Q: The target is a DUF3775 domain-containing protein from Roseobacteraceae; the sequence may be one domain of it.
Target sequence: MTDSRKNSEPITRGIVNALTAAEGVVAAFANAERAGVLNEEQFEHLSNLRRGELSAENFSRDWIATLRDLASSLEPAILGETQTWFVHDECDMSGGHEESATTEQGDALIWLRSSFKNLADRLSDVVKLQNAEELARELKK
Starting binder: MIDFSDDPEEFRDYFREIKKELEESEEKGFKPDLKKFEEKYDKLLREQEKSEDKEKDKDKKEKEERRKLRLEILKIIAMLILKLIKKYLKD
Every structure and every binding label here comes from computation, not from an experiment. I was wondering whether you might tell me if the K19M/L84I change makes this binder a weaker binder of the target.

A: Yes, a much weaker one is predicted, so the start remains the running best. K19, on the binder's first helix, packs on the target's V16 and L19, hydrogen-bonds to its T20 and forms a salt bridge with its E23. M19 keeps the packing but loses both polar links, probably a real cost beside an acid. On the third helix, L84 touches the target's I15, F59 and V126, while I84 touches F59 and L123. The two mutations aren't separated.

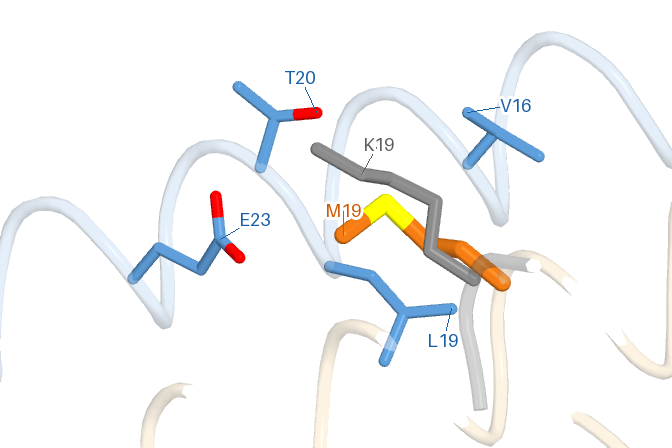
K19M beside the target's V16, L19, T20 and E23, with the old side chain gray, the new one orange and the target's residues blue. Here and below, any dashes link polar atoms that lie close in one sampled model; a bond that most other predictions lack is treated as absent in the text.

Q: Hey, F15W/E26M/R70F/L74Y: good idea or bad idea for binding?

A: Bad idea; binding is predicted to drop, and the running best stays. W15 trades the target's L19 for its E23. M26 gives up a hydrogen bond to the backbone of the target's E9 and packs on T12 and R13. F70 loses a salt bridge with the target's E33, and Y74 no longer reaches F29. The binder also shifts in its pose, and R16 loses its salt bridge with the target's E23. With four mutations and a shift, no single culprit can be named.

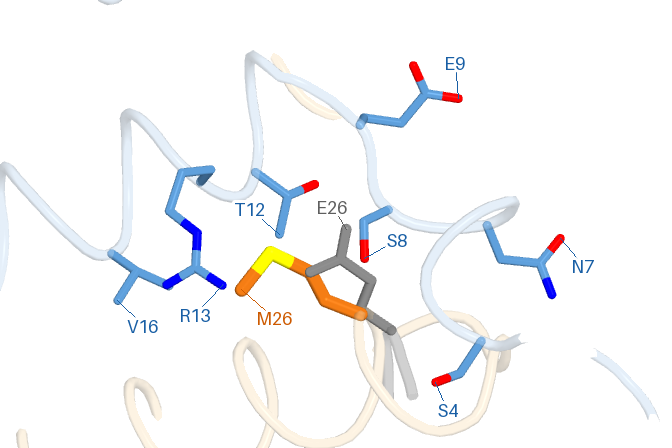
E26M near the target's E9, T12 and R13.

Q: Is the L89I variant worth synthesizing if my goal is tighter binding?

A: Probably not; predicted binding looks unchanged, and L89 stays. This residue lies in the loop after the third helix, packed on the target's I15. I89 keeps that contact and adds T12, while the binder's E23 loses its packing on V16. The two side chains are similar in size and equally greasy, which likely explains the tie.

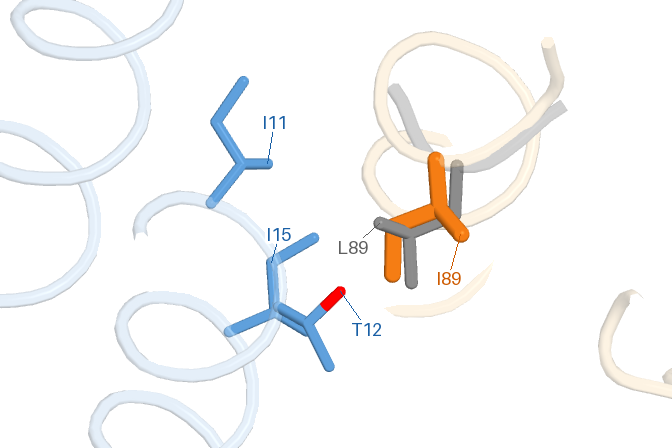
L89I near the target's I11, T12 and I15.

Q: I was wondering whether F15M/E27Q/E72W/L89T makes it a weaker binder.

A: Yes, far weaker by prediction, so none of the four is kept. Before the change, F15 packs on the target's L19, A22 and V26, E72 packs on L46 and pairs with R50, and L89 packs on I15; E27 has no steady contact. Afterward the model can't place the binder reliably, so there are no new contacts to explain the loss.

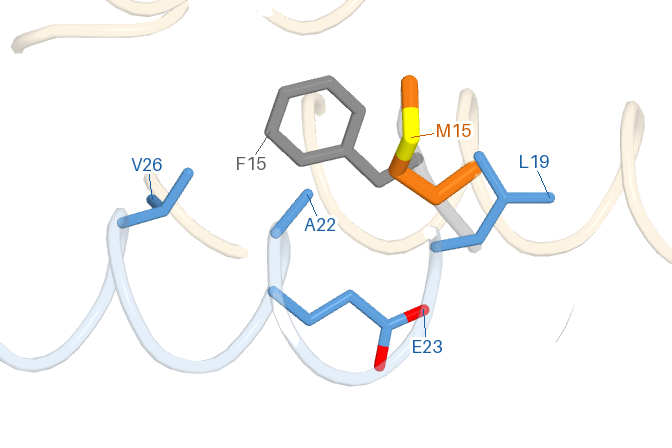
F15M at the patch formed by the target's L19, A22, E23 and V26.

Q: Hey, K19R/I73K/L84M/Y88S: good or bad for binding?

A: Bad; a large predicted loss, and the running best stands. I73, on the third helix, sits among the target's F29, F43, L46 and F116. K73 loses F43 and F116, and a charge probably suits such a greasy pocket poorly. R19 keeps the salt bridge with the target's E23 but not the hydrogen bond to T20. S88 has only faint contacts where Y88 packed on V126 and Q130. The blame can't be divided among them.

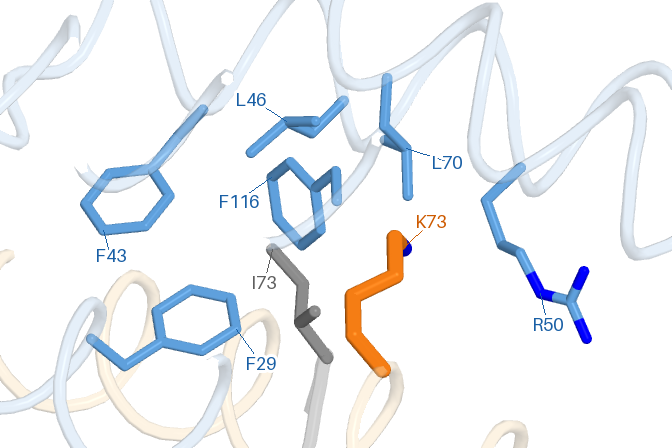
I73K among the target's F29, F43, L46 and F116.

Q: Is the R12Y variant worth synthesizing for tighter binding?

A: Probably not; it's predicted to bind about as well as the running best, which keeps R12. On the first helix, R12 packs on the target's V26, whereas Y12 packs on its E23. Nearby, R16 exchanges its salt bridge with that E23 for a backbone hydrogen bond to it, and K87 loses a hydrogen bond to the backbone of A56. The gains and losses seem to balance.

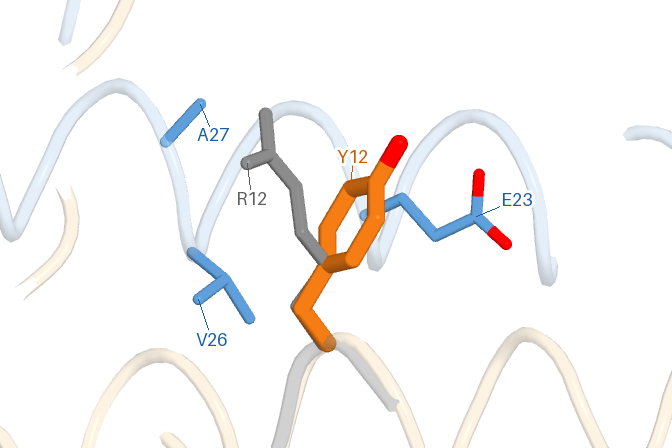
R12Y near the target's E23, V26 and A27.

Q: Does E26I, alone this time, make it a weaker binder?

A: Not weaker; stronger, by prediction. I26 becomes part of the running best. E26, on the first helix, hydrogen-bonds to the backbone of the target's E9 and packs on T12. I26 gives up that bond and packs on E9, T12 and R13, while the binder's L22 also gains T12. Removing an acid from beside the target's own acid, E9, may help. As a single mutation, this one can take the credit.

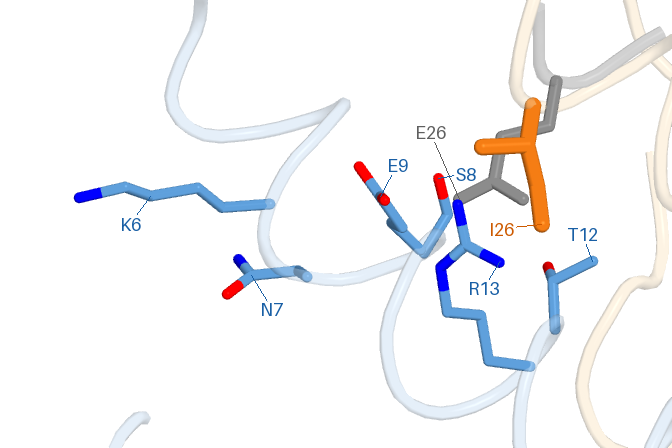
E26I near the target's E9, T12 and R13.

Q: Hey, R16M/E72I/L80R/Y88K: good idea or bad idea?

A: Bad idea; binding is predicted to fall a long way, and the running best stays. M16 loses the salt bridge with the target's E23, and I72 loses the one with R50. R80 still packs on F59 and W63, but it brings a charge to a greasy surface. K88 leaves V126, V127 and Q130 for S8 and I11, and L89 loses T12 and I15. Any of these could contribute.

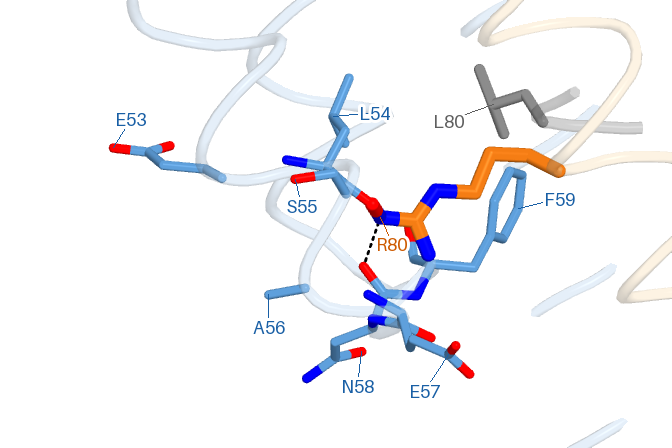
L80R near the target's L54, F59 and neighboring residues.

Q: Is L69F worth synthesizing if I want tighter binding?

A: Probably not; no change is predicted, and L69 stays. On the third helix, L69 packs on the target's N39, E40 and F43. F69 keeps F43 and swaps the other two for F29, L38 and L46, while E72 stops packing on R50. The contacts look greasier, yet they don't explain why nothing is gained.

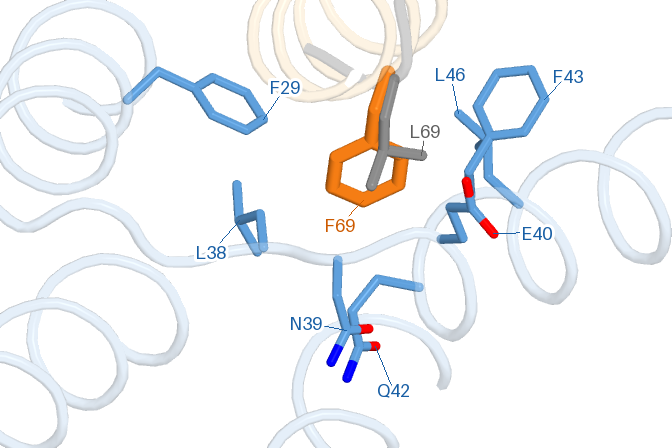
L69F near the target's F29, L38, F43 and L46.

Q: I was wondering whether L22V/R70L makes a weaker binder.

A: Yes, far weaker by prediction, so both residues revert. L22, on the first helix, packs on the target's T12, I15 and V16. V22 is shorter and makes only faint contacts, none with I15. L70 keeps F29 but loses the salt bridge with the target's E33, although the binder's R67 forms one there instead. Lost reach at 22 is a plausible factor, but the pair isn't separated.

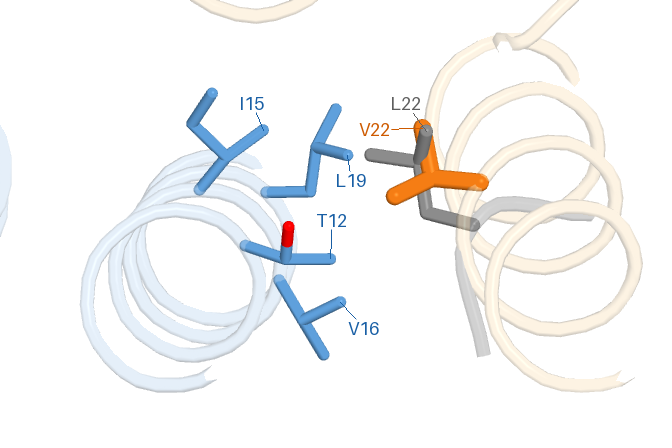
L22V near the target's T12, I15, V16 and L19.

Q: Hey, K63Q/I73L/K83R/L89E: good or bad for binding?

A: Bad, with a large predicted drop; the running best is unchanged. L73 keeps the target's F29, L46 and F116 but loses F43. E89 has no steady contact where L89 packed on T12 and I15, perhaps because an acid suits that greasy spot poorly. Q63 loses a faint touch on E33, and R83 packs on F59. Y88 also moves from V126 and Q130 to S8 and I11. The step doesn't show which mutation matters most.

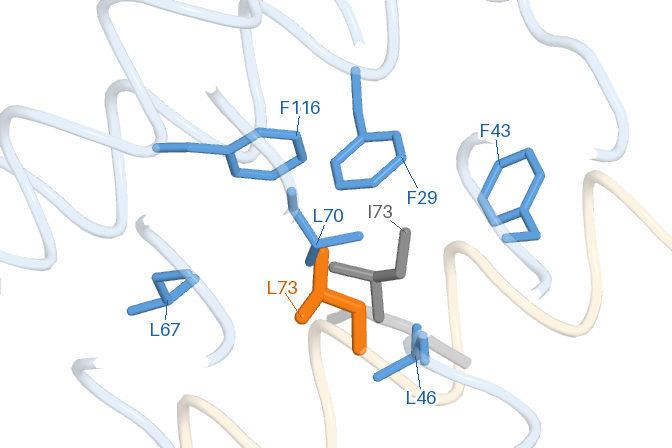
I73L among the target's F29, F43, L46 and F116.

Q: Is the K83T/L84A variant worth synthesizing for tighter binding?

A: Yes, likely worth it; stronger binding is predicted, and both mutations join the running best. K83, on the third helix, only brushes the target's A56, F59 and W63, while T83 packs on A56 and F59. A84 keeps F59 but gives up L123. Nearby, M79 gains W63 and I81 gains A18. The smaller side chains may let the helix settle better, but the credit belongs to the pair.

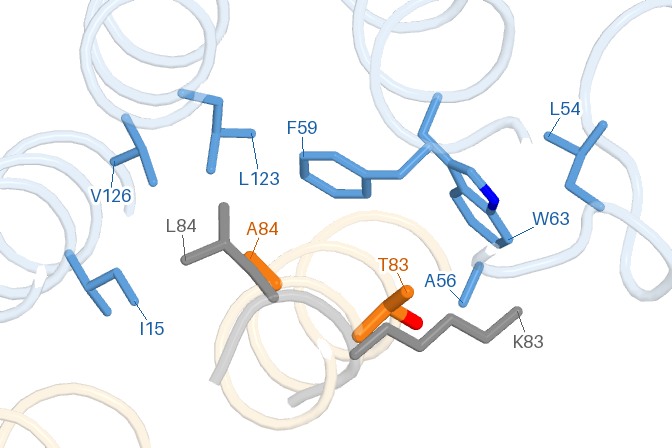
K83T and L84A near the target's A56, F59, W63 and L123.

Q: Does R70Y make it a weaker binder?

A: Not weaker, just equivalent by prediction, so R70 stays. R70 packs on the target's F29 and E33 and forms a salt bridge with E33. Y70 loses the salt bridge, keeps the packing and adds L38. The aromatic ring's extra packing may make up for the lost charge pair.

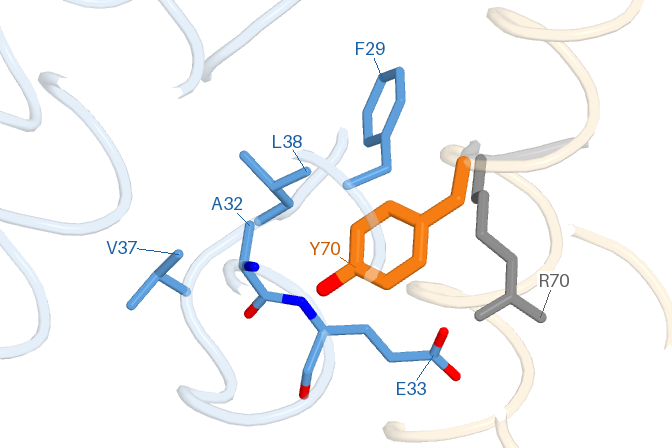
R70Y near the target's F29, E33 and L38.

Q: Hey, F11I/K19R: good idea or bad idea?

A: Bad idea; much weaker binding is predicted, and neither is kept. Residue 11 barely touches the target's V26 before or after. R19 keeps its packing on V16 and L19 and its salt bridge with E23, but its hydrogen bond to T20 becomes packing. Elsewhere, L89 and the backbone of K90 both lose the target's N7. The T20 bond may matter, though these contacts hardly account for so large a drop.

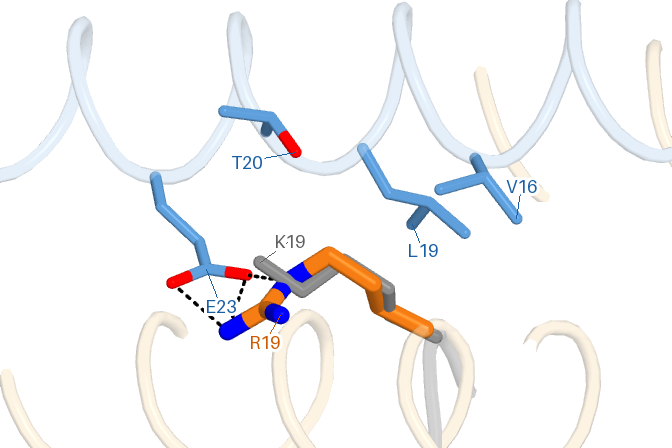
K19R near the target's V16, L19, T20 and E23.

Q: Is F15H/R16L/I85L/Y88H worth synthesizing for tighter binding?

A: No, it's predicted to bind far worse, and the running best holds. H15 keeps only L19 of F15's four contacts, losing the target's A22, E23 and V26. L16 loses the salt bridge with E23, while L85 packs on I15. H88 gives up F59, V126, V127 and Q130 for polar contacts with S8 and T12. The pose shifts too, so the causes stay tangled; replacing greasy rings with more polar ones is a likely part.

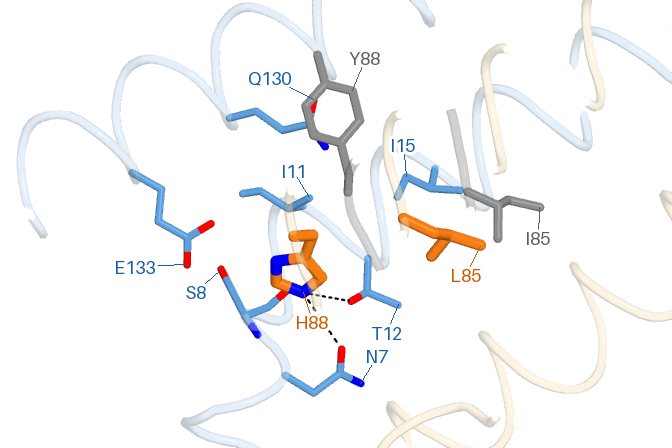
I85L and Y88H near the target's S8, I11, T12 and I15.

Q: Does R12M/K19L/E72Q/Y88S make a weaker binder?

A: Yes, much weaker by prediction, so all four are dropped. In the running best, K19 holds the target's T20 and E23, E72 pairs with R50, Y88 packs on I11, F59, V126, V127 and Q130, and R12 packs on E23 and V26. The model finds no trustworthy placement for the variant, so its contacts can't say what fails.

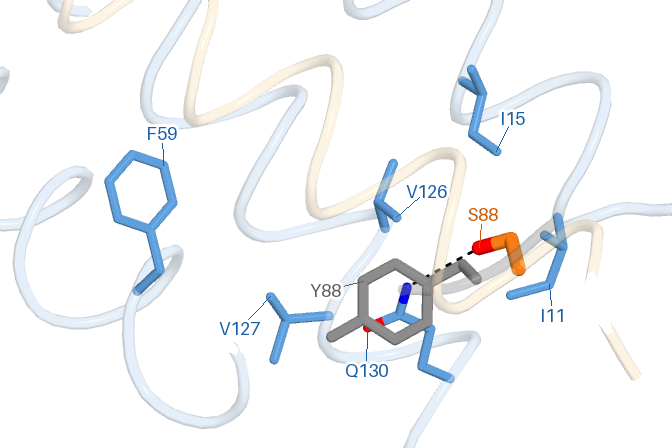
Y88S near the target's F59, V126, V127 and Q130.

Q: Hey, A84M: good or bad for binding?

A: Neither, really; predicted binding holds steady, and A84 stays. M84 keeps the target's F59 and adds I15, L123 and V126. Meanwhile F15 loses E23, and I81 loses A18. Losses nearby may offset the larger side chain's new packing.

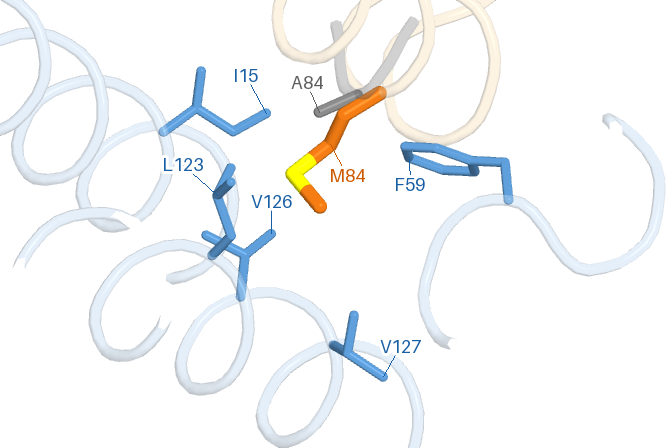
A84M near the target's I15, F59, L123 and V126.

Q: Is D6A/P8M/L80A/Y88F worth synthesizing for tighter binding?

A: Yes, likely worth it; stronger binding is predicted, and all four enter the running best. M8, at the start of the first helix, keeps the target's A30 and adds V26 and F29. I2 and F4 also gain contacts, with A30 and W111 and with A27. F88 loses I11 but keeps F59, V126, V127 and Q130, so the ring seems to matter more there than the hydroxyl. A80 keeps W63 but loses L67, and residue 6 touches nothing steadily. The credit is shared.

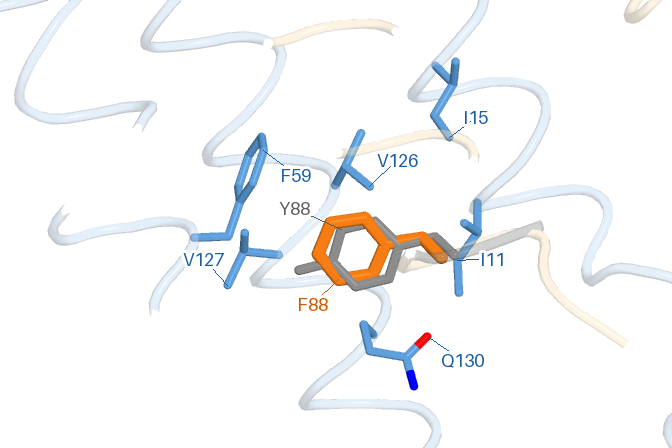
Y88F near the target's F59, V126, V127 and Q130.

Q: Does M79L/I81L make it a weaker binder?

A: Not weaker, just equivalent by prediction, so M79 and I81 stay. L79 still packs on the target's W63. L81 keeps A18 and L19 but loses A22. R66 gains a salt bridge with E33, while I2 loses W111. Swapping greasy side chains of similar size probably changes little.

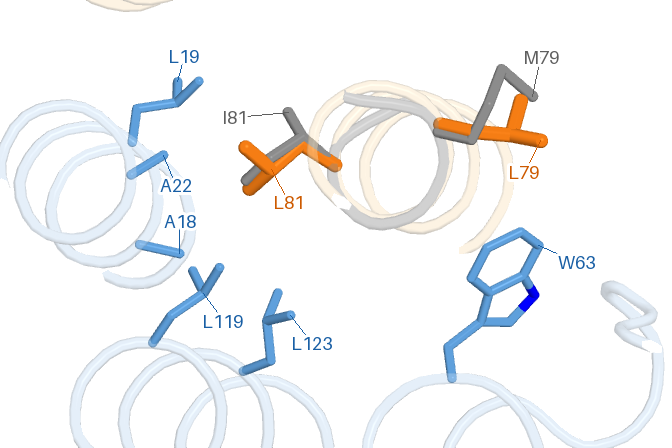
M79L and I81L near the target's A18, L19, A22 and W63.

Q: Which design ends up best overall?

A: The one with D6A/P8M/L80A/Y88F, built on E26I and K83T/L84A. It's predicted to bind far more strongly than the start.
Final binder: MIDFSADMEEFRDYFREIKKELEESIEKGFKPDLKKFEEKYDKLLREQEKSEDKEKDKDKKEKEERRKLRLEILKIIAMAILTAIKKFLKD

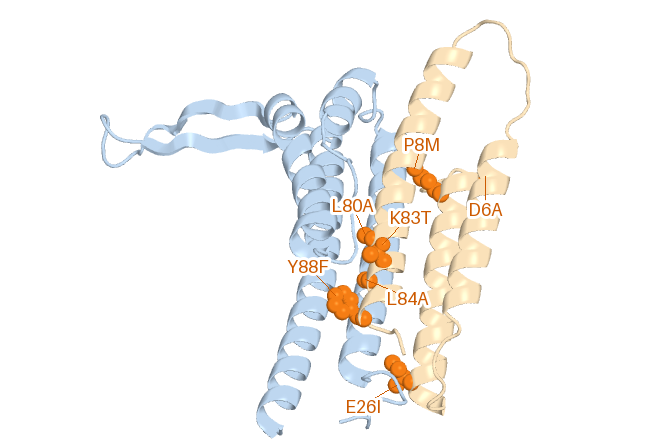
The whole final complex, with the target pale blue, the binder pale orange and the side chains that differ from the start shown as orange spheres.

Q: So what does this target want from a binder?

A: Mostly greasy side chains, with a few well-placed charges. On the first helix, the predictions favor F15 against the target's L19, A22 and V26, and L22 against T12, I15 and V16. They favor a greasy residue at 26; E26I is the only gain here that a single mutation isolates. M8 belongs to a winning group, so its own share is unknown.

K19 is worth keeping. All four steps that change it are predicted far worse, even the two with arginine, which retains the salt bridge with the target's E23. Each also changes something else, so the case is strong but not proven. R16, which pairs with the same E23, is lost only in poor combinations.

On the third helix, I73 suits the pocket of F29, F43 and F116, and position 88 seems to want an aromatic ring: F88 appears in a winning group, while serine, lysine and histidine appear only in losing ones. L89 can become isoleucine at no predicted cost, but threonine and glutamate occur only in losing groups. Position 70 accepts arginine or tyrosine equally. Position 84 takes alanine or methionine equally in the later design, so filling more space there isn't a gain in itself.

What the predictions advise against, with the doubt that grouped mutations leave, is placing charged or small polar side chains on the greasy patches, or giving up the polar links to T20 and E23.